# Substitutions in a nanobody against a Spirulina CheW-like domain

The target, a CheW-like domain-containing protein from Spirulina: MDRDRSSTLQAHQIVCLADPQARLYAEVIQVMPQRQTCWVRPTLLVVADQVYNLDHCPDIIWPIAGFRPALDTEVIPLLGNTAASPLGCQYLRQFLHRLT

The starting binder, a 113-residue nanobody: EVQLVESGGGVVQPGGSLRLSCVASRITEDILVAAWYRQTPGNQRDWLATIMRNGNTYYADSVKGRFTVSRDNAKNTVYLQMNSLRPEDTALYYCRDEIGGYWGQGTLVTVSS

A model of the two together, with the target as the first chain:
């Protein structure tokens, strides 16, 4: 029973969306299961050894199927290593483009 | 910011059809996730359909089987084909870029006998 709950996305949860080159961490704002999508707020993008802060990037509505839950303990160590870059949102868009 | 322009609204009789278009004016960026919504006065905007750049589609139960969303990626254009229209489909129809939540201006559809 506990595994079924760990696979269900909930508001305020941090989730991860990844491909072989990058990982996106985002906060779930709202799950819309009948639309098969969720509203998420991008938090961090990890590309190779670089961690980009995304708190200035717009929220996105994206299909649920790509996300896995992430623990706060996975994310918190990354916050101390963030690169100050205006290019974070551009890299986020390139990442999302590869997944579509 | 993405600028979206809807067109194709008009007046039709019940049982009729219309095709709406949504064009992104910034041709250098693809619309990755697009959706159609509609709104009647005094109500929230209702989600109708979503389409991904790869062609995957999702529909609200209220329009499934009657409405079809599609896209032409070369033209960066998203379409909504509306068939078997009913008076309750009368609304202002919006497209939305779900990356950032940017709305078009809306196009009015009126279905009246």
């Amino acid at each position: 029973m506990d595994r079924d709950r760990s696979s269900t996305l909930q508001a305020h949860q941090i989730v991860c969306l990844a491909d072989p080159q990058a990982r996106l961490y985002a906060e779930v704002i709202q799950v819309m299961p009948q639309r098969q999508t969720c509203w998420v707020r991008p938090t961090l993008l990890v590309v190779a050894d670089q961690v980009y802060n995304l708190d200035h990037c717009p929220d996105i509505i994206w299909p649920i199927a790509g996300f896995r839950p992430a623990l706060d303990t996975e994310v918190i160590p990354l916050l101390g290593n963030t690169a100050a870059s205006p290019l974070g949102c551009q890299y986020l868009r390139q990442f999302l483009h590869r997944l579509t | 910011e993405v600028q979206l322009v809807e067109s194709g609204g008009g007046v039709v009789q019940p049982g009729g059809s219309l095709r709406l278009s949504c064009v992104a004016s910034r041709i250098t960026e693809d619309i990755l996730v697009a959706a159609w919504y509609r709104q009647t006065p005094g109500n929230q905007r209702d989600w109708l359909a979503t389409i991904m750049r790869n062609g995957n589609t999702y529909y609200a139960d209220s329009v499934k089987g009657r409405f079809t969303v599609s896209r032409d990626n070369a033209k960066n254009t998203v379409y909504l084909q509306m068939n078997s229209l009913r008076p309750e489909d009368t609304a202002l129809y919006y497209c939305r870029d779900e990356i950032g939540g940017y709305w078009g201006q809306g196009t009015l559809v009126t279905v009246s006998s």

The target site combines helical residues (Arg35, Arg93, Leu96, His97, Leu99), strand residues (Thr37, Ile60 to Pro63) and the loop residues Asp59 and Thr100. The binder's CDR1 lies mainly against Arg93, Leu96 and His97, its CDR2 reaches from Trp62 to Thr100, and its CDR3 runs alongside Asp59 to Trp62.

Numbering is sequential along each chain and follows no antibody scheme. Every substitution is in the binder, and each candidate is compared with its parent, the best design so far. All structures and effects here are computational predictions assessed at the interface, not measurements.

1. What does V33M+R53T+Y58T do to the starting design? It is expected to reduce affinity. In the parent, the binder's Val33 rests on the target's Trp62, Tyr58 rests on Gln36, and Arg53 hydrogen-bonds to Thr100 and the His97 backbone. The candidate has no reliable pose. Threonine may be too short to replace arginine, but the three effects cannot be separated.

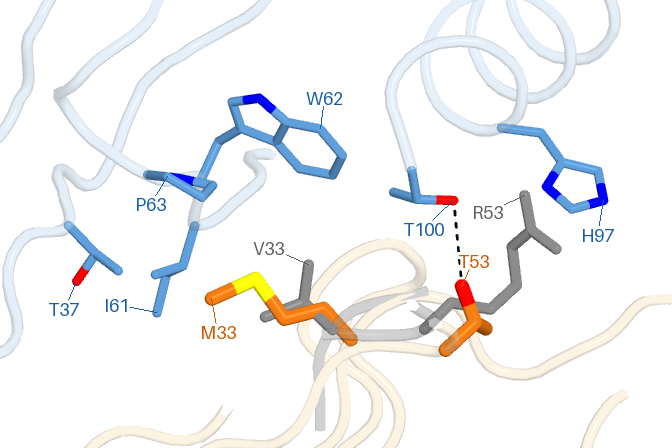
V33M and R53T near target Trp62, His97 and Thr100, with old side chains gray, new ones orange and target residues blue. Throughout, dashed lines are the polar contacts of just the one model drawn; the discussion ignores those that don't recur across predictions.

2. How does I99F fare in CDR3? The modelled interface deteriorates sharply. The binder's Ile99 sits against the target's Ile60 and Trp62, whereas the phenylalanine version cannot be placed with confidence. Both side chains are hydrophobic, so the ring's bulk or shape is the likelier problem.

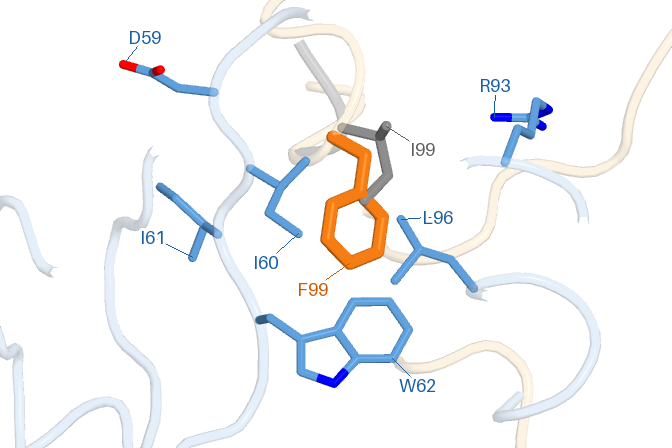
I99F overlaid on the parent's pose, near target Ile60, Trp62 and Leu96.

3. What follows from E98D, which shortens an acidic side chain? The candidate is a much poorer predicted binder, with an uncertain pose. The binder's Glu98 lies against the target's Ile61, and their backbones share a hydrogen bond. Aspartate keeps the charge and backbone groups, which suggests that side-chain reach matters.

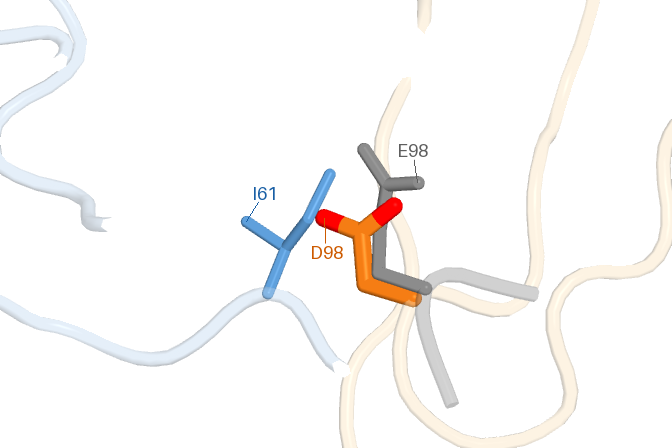
E98D beside target Ile61.

4. What about V33M alone? A large drop in affinity is predicted. The binder's Val33, in CDR1, meets the target's Trp62, but no dependable pose emerges with methionine. A flexible chain may replace compact valine poorly in this parent, though the contacts do not establish why.

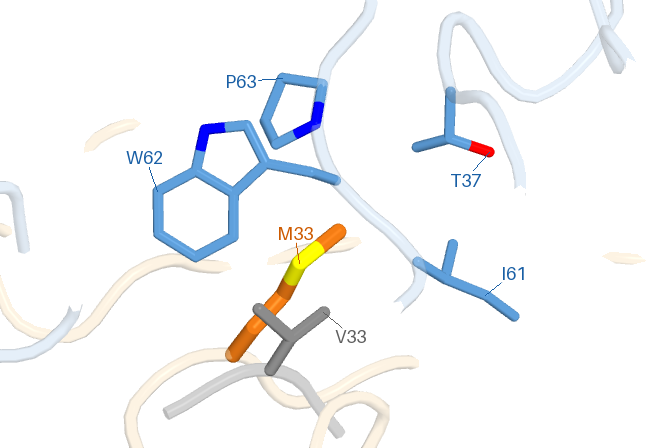
V33M near target Thr37, Ile61, Trp62 and Pro63.

5. How does the interface respond to G100Y? It deteriorates greatly in the model. The binder's Gly100 makes a backbone hydrogen bond with the target's Asp59, and the tyrosine version has no trustworthy placement. Glycine takes little room and allows unusual backbone angles, either of which CDR3 may need here.

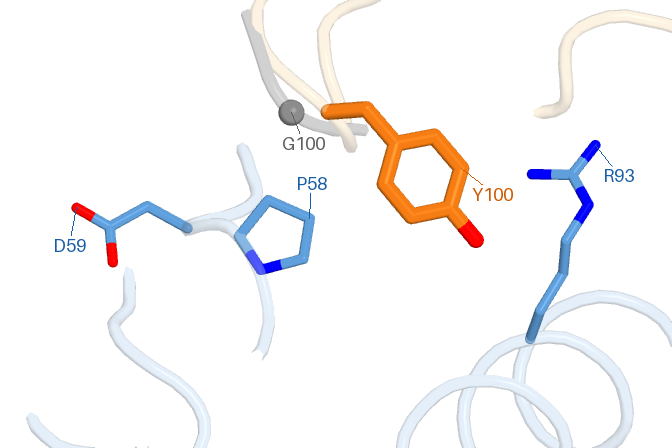
G100Y superimposed on the parent's pose, near target Pro58, Asp59 and Arg93.

6. What happens with E98Y? This is expected to reduce affinity substantially. With the pose unresolved, the binder's packing and backbone pairing with the target's Ile61 can no longer be confirmed. Tyrosine is bulky and uncharged, so alongside the aspartate result it suggests a preference for glutamate's particular length and charge.

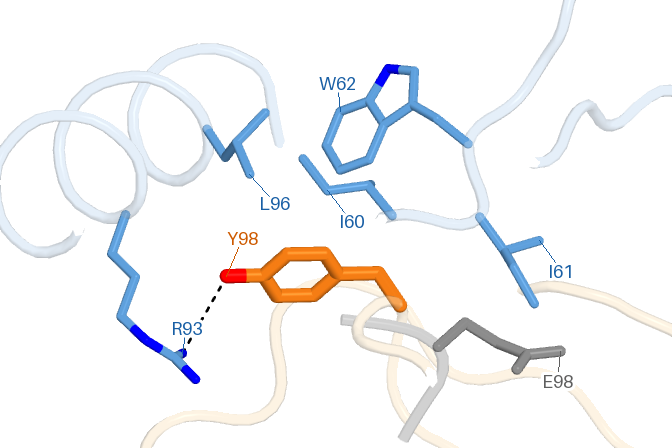
E98Y near target Ile60, Ile61 and Trp62.

7. Where does R53K+Y58H+G100D lead? It gives a far poorer predicted binder, whose position on the target is unclear. The replaced residues contact the target's His97 and Thr100, Gln36, and Asp59, respectively. Lysine offers fewer hydrogen-bond donors than arginine, and the new aspartate might repel the target's Asp59, but neither explanation is tested separately.

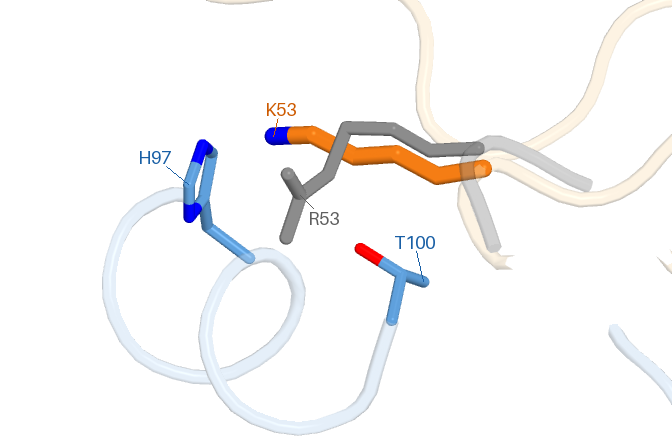
R53K on the parent's pose, beside target His97 and Thr100.

8. What is the effect of M52R in CDR2? The modelled interface deteriorates markedly. The binder's Met52 covers the target's Trp62 and Pro63, while the arginine version finds no convincing pose. A charged group is probably a poor match for this largely nonpolar patch.

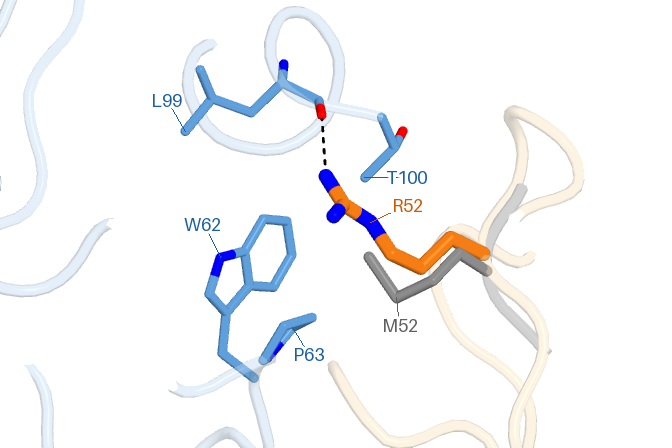
M52R near target Trp62, Pro63, Leu99 and Thr100.

9. What comes of I31V in CDR1? Predicted affinity falls, and the pose becomes uncertain. The binder's Ile31 only grazes the target's Arg93, so direct contacts do not explain the result. It might instead help hold the loop in shape.

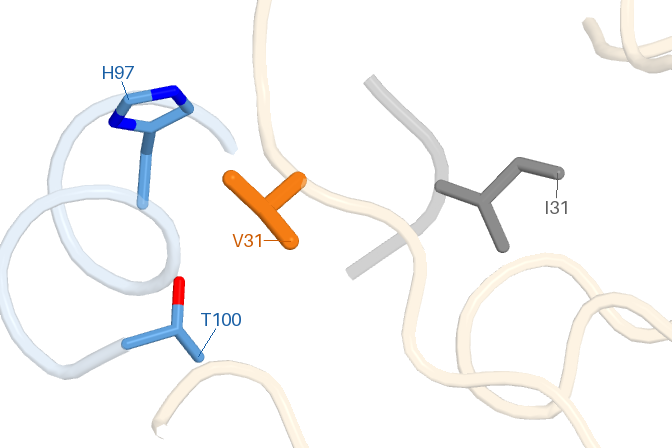
I31V overlaid on the parent's pose, with target His97 and Thr100.

10. How does V33I compare with the parent? It is a poorer predicted binder. Isoleucine keeps valine's branching and adds one carbon where the binder meets the target's Trp62, yet no firm pose results. This parent appears sensitive even to modest changes at position 33.

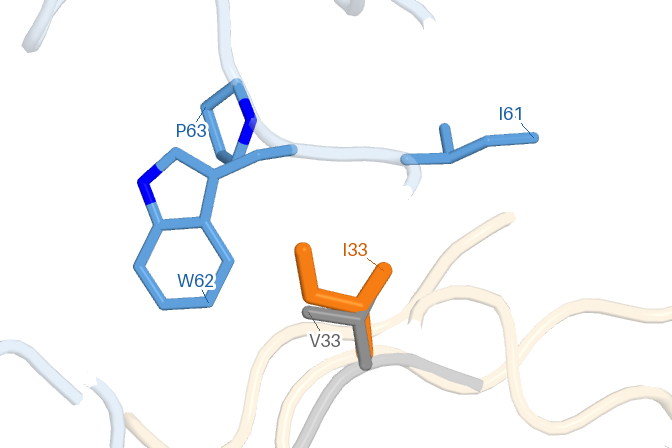
V33I placed on the parent's pose, near target Ile61, Trp62 and Pro63.

11. What does M52L+R53L+E98Y produce? The modelled interface is much worse, and its geometry is unreliable. Leucine keeps binder position 52 nonpolar, but at 53 it cannot make arginine's side-chain hydrogen bonds to the target's His97 and Thr100. E98Y, beside the target's Ile61, is very unfavorable alone, so little can be concluded about either leucine.

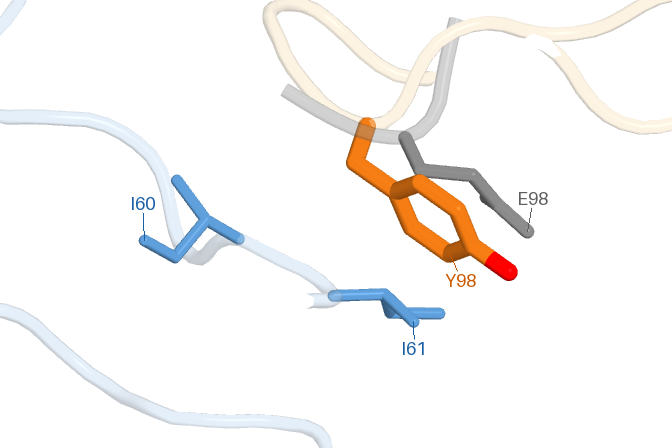
E98Y superimposed on the parent's pose, beside target Ile60 and Ile61.

12. And E98F? It is expected to reduce affinity greatly. The parent's contacts with the target's Ile61 again give way to an ill-defined pose. Phenylalanine lacks tyrosine's hydroxyl, so that group is unlikely to explain why an aromatic residue suits binder position 98 so badly.

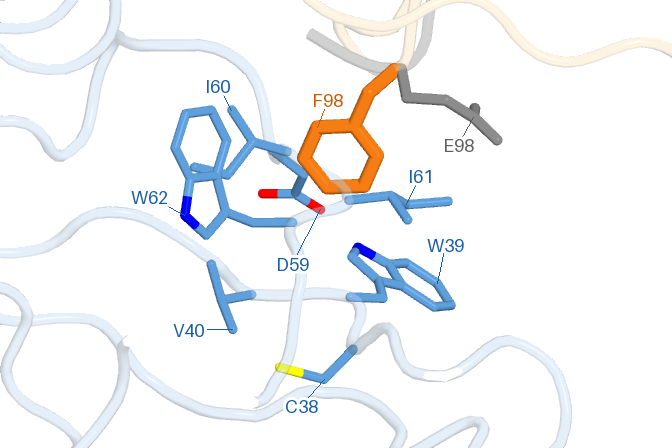
E98F on the parent's pose, near target Trp39, Ile60, Ile61 and Trp62.

13. What changes with I99V? The modelled interface improves greatly, and this candidate becomes the parent. The binder's Val99 touches the target's Ile60 and Trp62, as isoleucine did, while the backbone hydrogen bond from binder Gly100 to target Asp59 disappears. The contacts alone do not explain the gain. Taken with the phenylalanine result, it suggests a tight space that suits a smaller hydrophobic side chain.

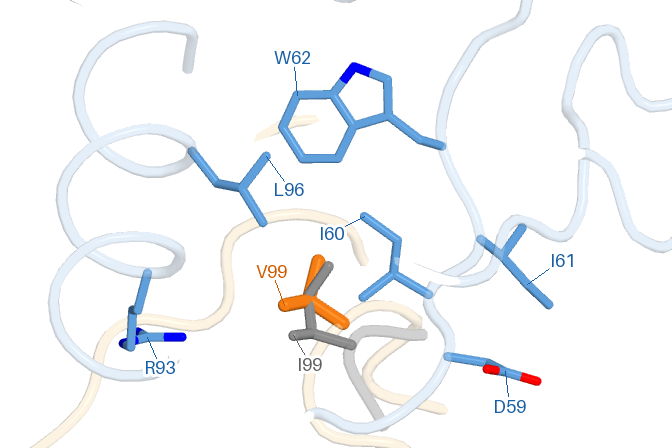
I99V near target Asp59, Ile60, Trp62 and Leu96.

14. What does R53E do to this parent? A steep loss of affinity is predicted. The binder's Arg53 packs against and hydrogen-bonds to the target's His97 and Thr100, including the His97 backbone, whereas the glutamate version has no credible pose. Glutamate is shorter, oppositely charged and normally unable to donate side-chain hydrogen bonds, which could explain the loss.

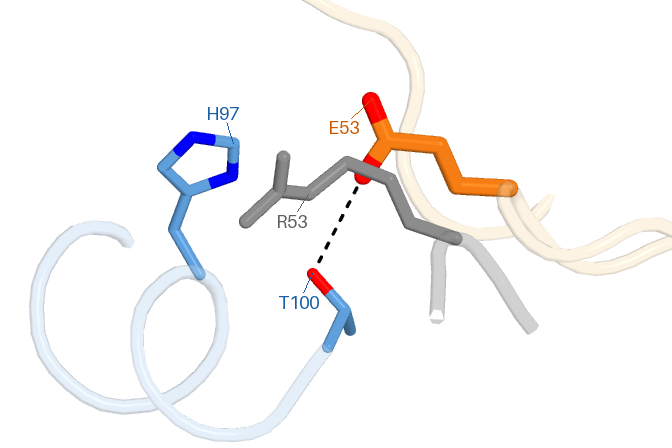
R53E beside target His97 and Thr100.

15. How does V33L+N54R+Y59E turn out? It is a poorer predicted binder, so the parent stays. Binder position 33 shifts from the target's Trp62 to Pro63. Arg54 packs against the target's Thr100 and hydrogen-bonds to the Leu99 backbone, replacing Asn54's backbone bond with Thr100. Binder position 59 makes no lasting target contact before or after. The exchanged contacts may be less favorable, but no single substitution can be blamed.

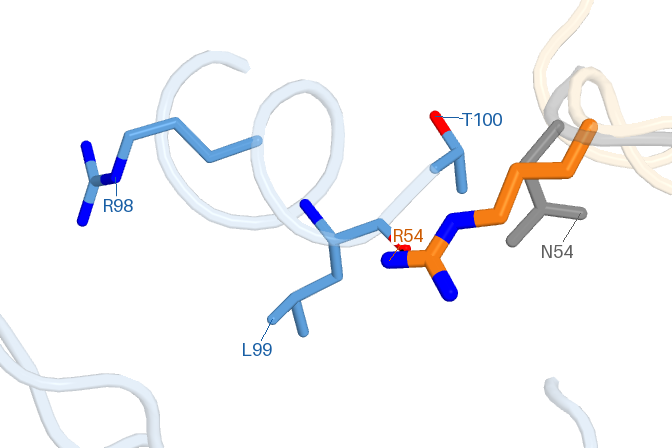
N54R near target Arg98, Leu99 and Thr100.

16. What results from E29Y+V33M+Y58G? The combination is expected to enhance affinity and is carried forward. The binder's Tyr29 still lies against the target's Arg93, with a hydrogen bond replacing glutamate's salt bridge. Met33 packs against the target's Ile61 and Pro63 instead of Trp62, and Gly58 gives up tyrosine's contact with Gln36. No one substitution can take the credit. Since V33M alone is very unfavorable in the starting design, its effect probably depends on the accompanying changes, including Val99.

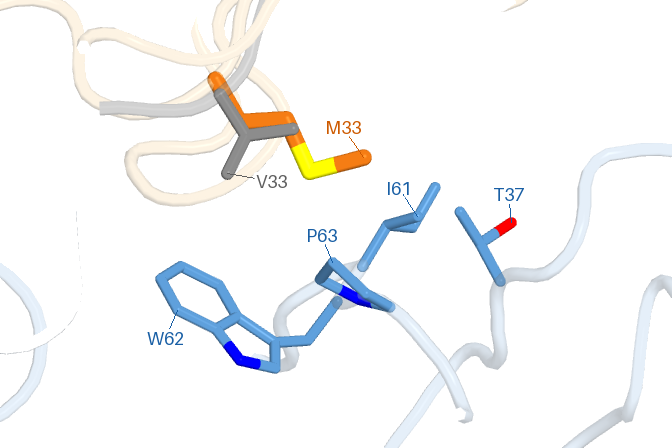
V33M near target Thr37, Ile61, Trp62 and Pro63.

The best design overall is E29Y+V33M+Y58G+I99V, a far better predicted binder than the start, with a confidently modelled interface.

Its sequence: EVQLVESGGGVVQPGGSLRLSCVASRITYDILMAAWYRQTPGNQRDWLATIMRNGNTGYADSVKGRFTVSRDNAKNTVYLQMNSLRPEDTALYYCRDEVGGYWGQGTLVTVSS

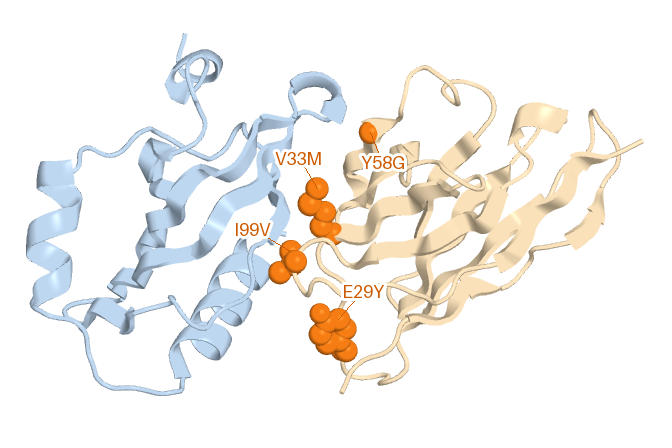
The final complex, with the target pale blue, the binder pale orange and side chains that differ from the start as orange spheres.

Along the target's strand, the predictions favor nonpolar side chains of the right shape: the binder's Val99 on Trp62, Met52 on Trp62 and Pro63, and, in the final combination, Met33 on Ile61 and Pro63. They also favor glutamate at binder position 98. In the final model it pairs with the target's Ile61 backbone and forms a salt bridge with Arg35, which the framework residues Tyr37 and Trp47 also contact.

On the helical side, the favored design keeps Leu32 against the target's Arg93, Leu96 and His97, with polar partners around it. The binder's Tyr29 and Asp30 hydrogen-bond to Arg93 and His97, the long donor Arg53 reaches His97 and Thr100, and Asn54 pairs with the Thr100 backbone. The Glu29 salt bridge and the contact with the target's Gln36 appear dispensable in this combination.

The predictions argue against aromatic rings at binder positions 98 to 100, aspartate at 98, arginine at 52, glutamate at 53 and valine at 31. A larger residue at 33 is favored only in combination, so that position is best judged together with the rest of the interface.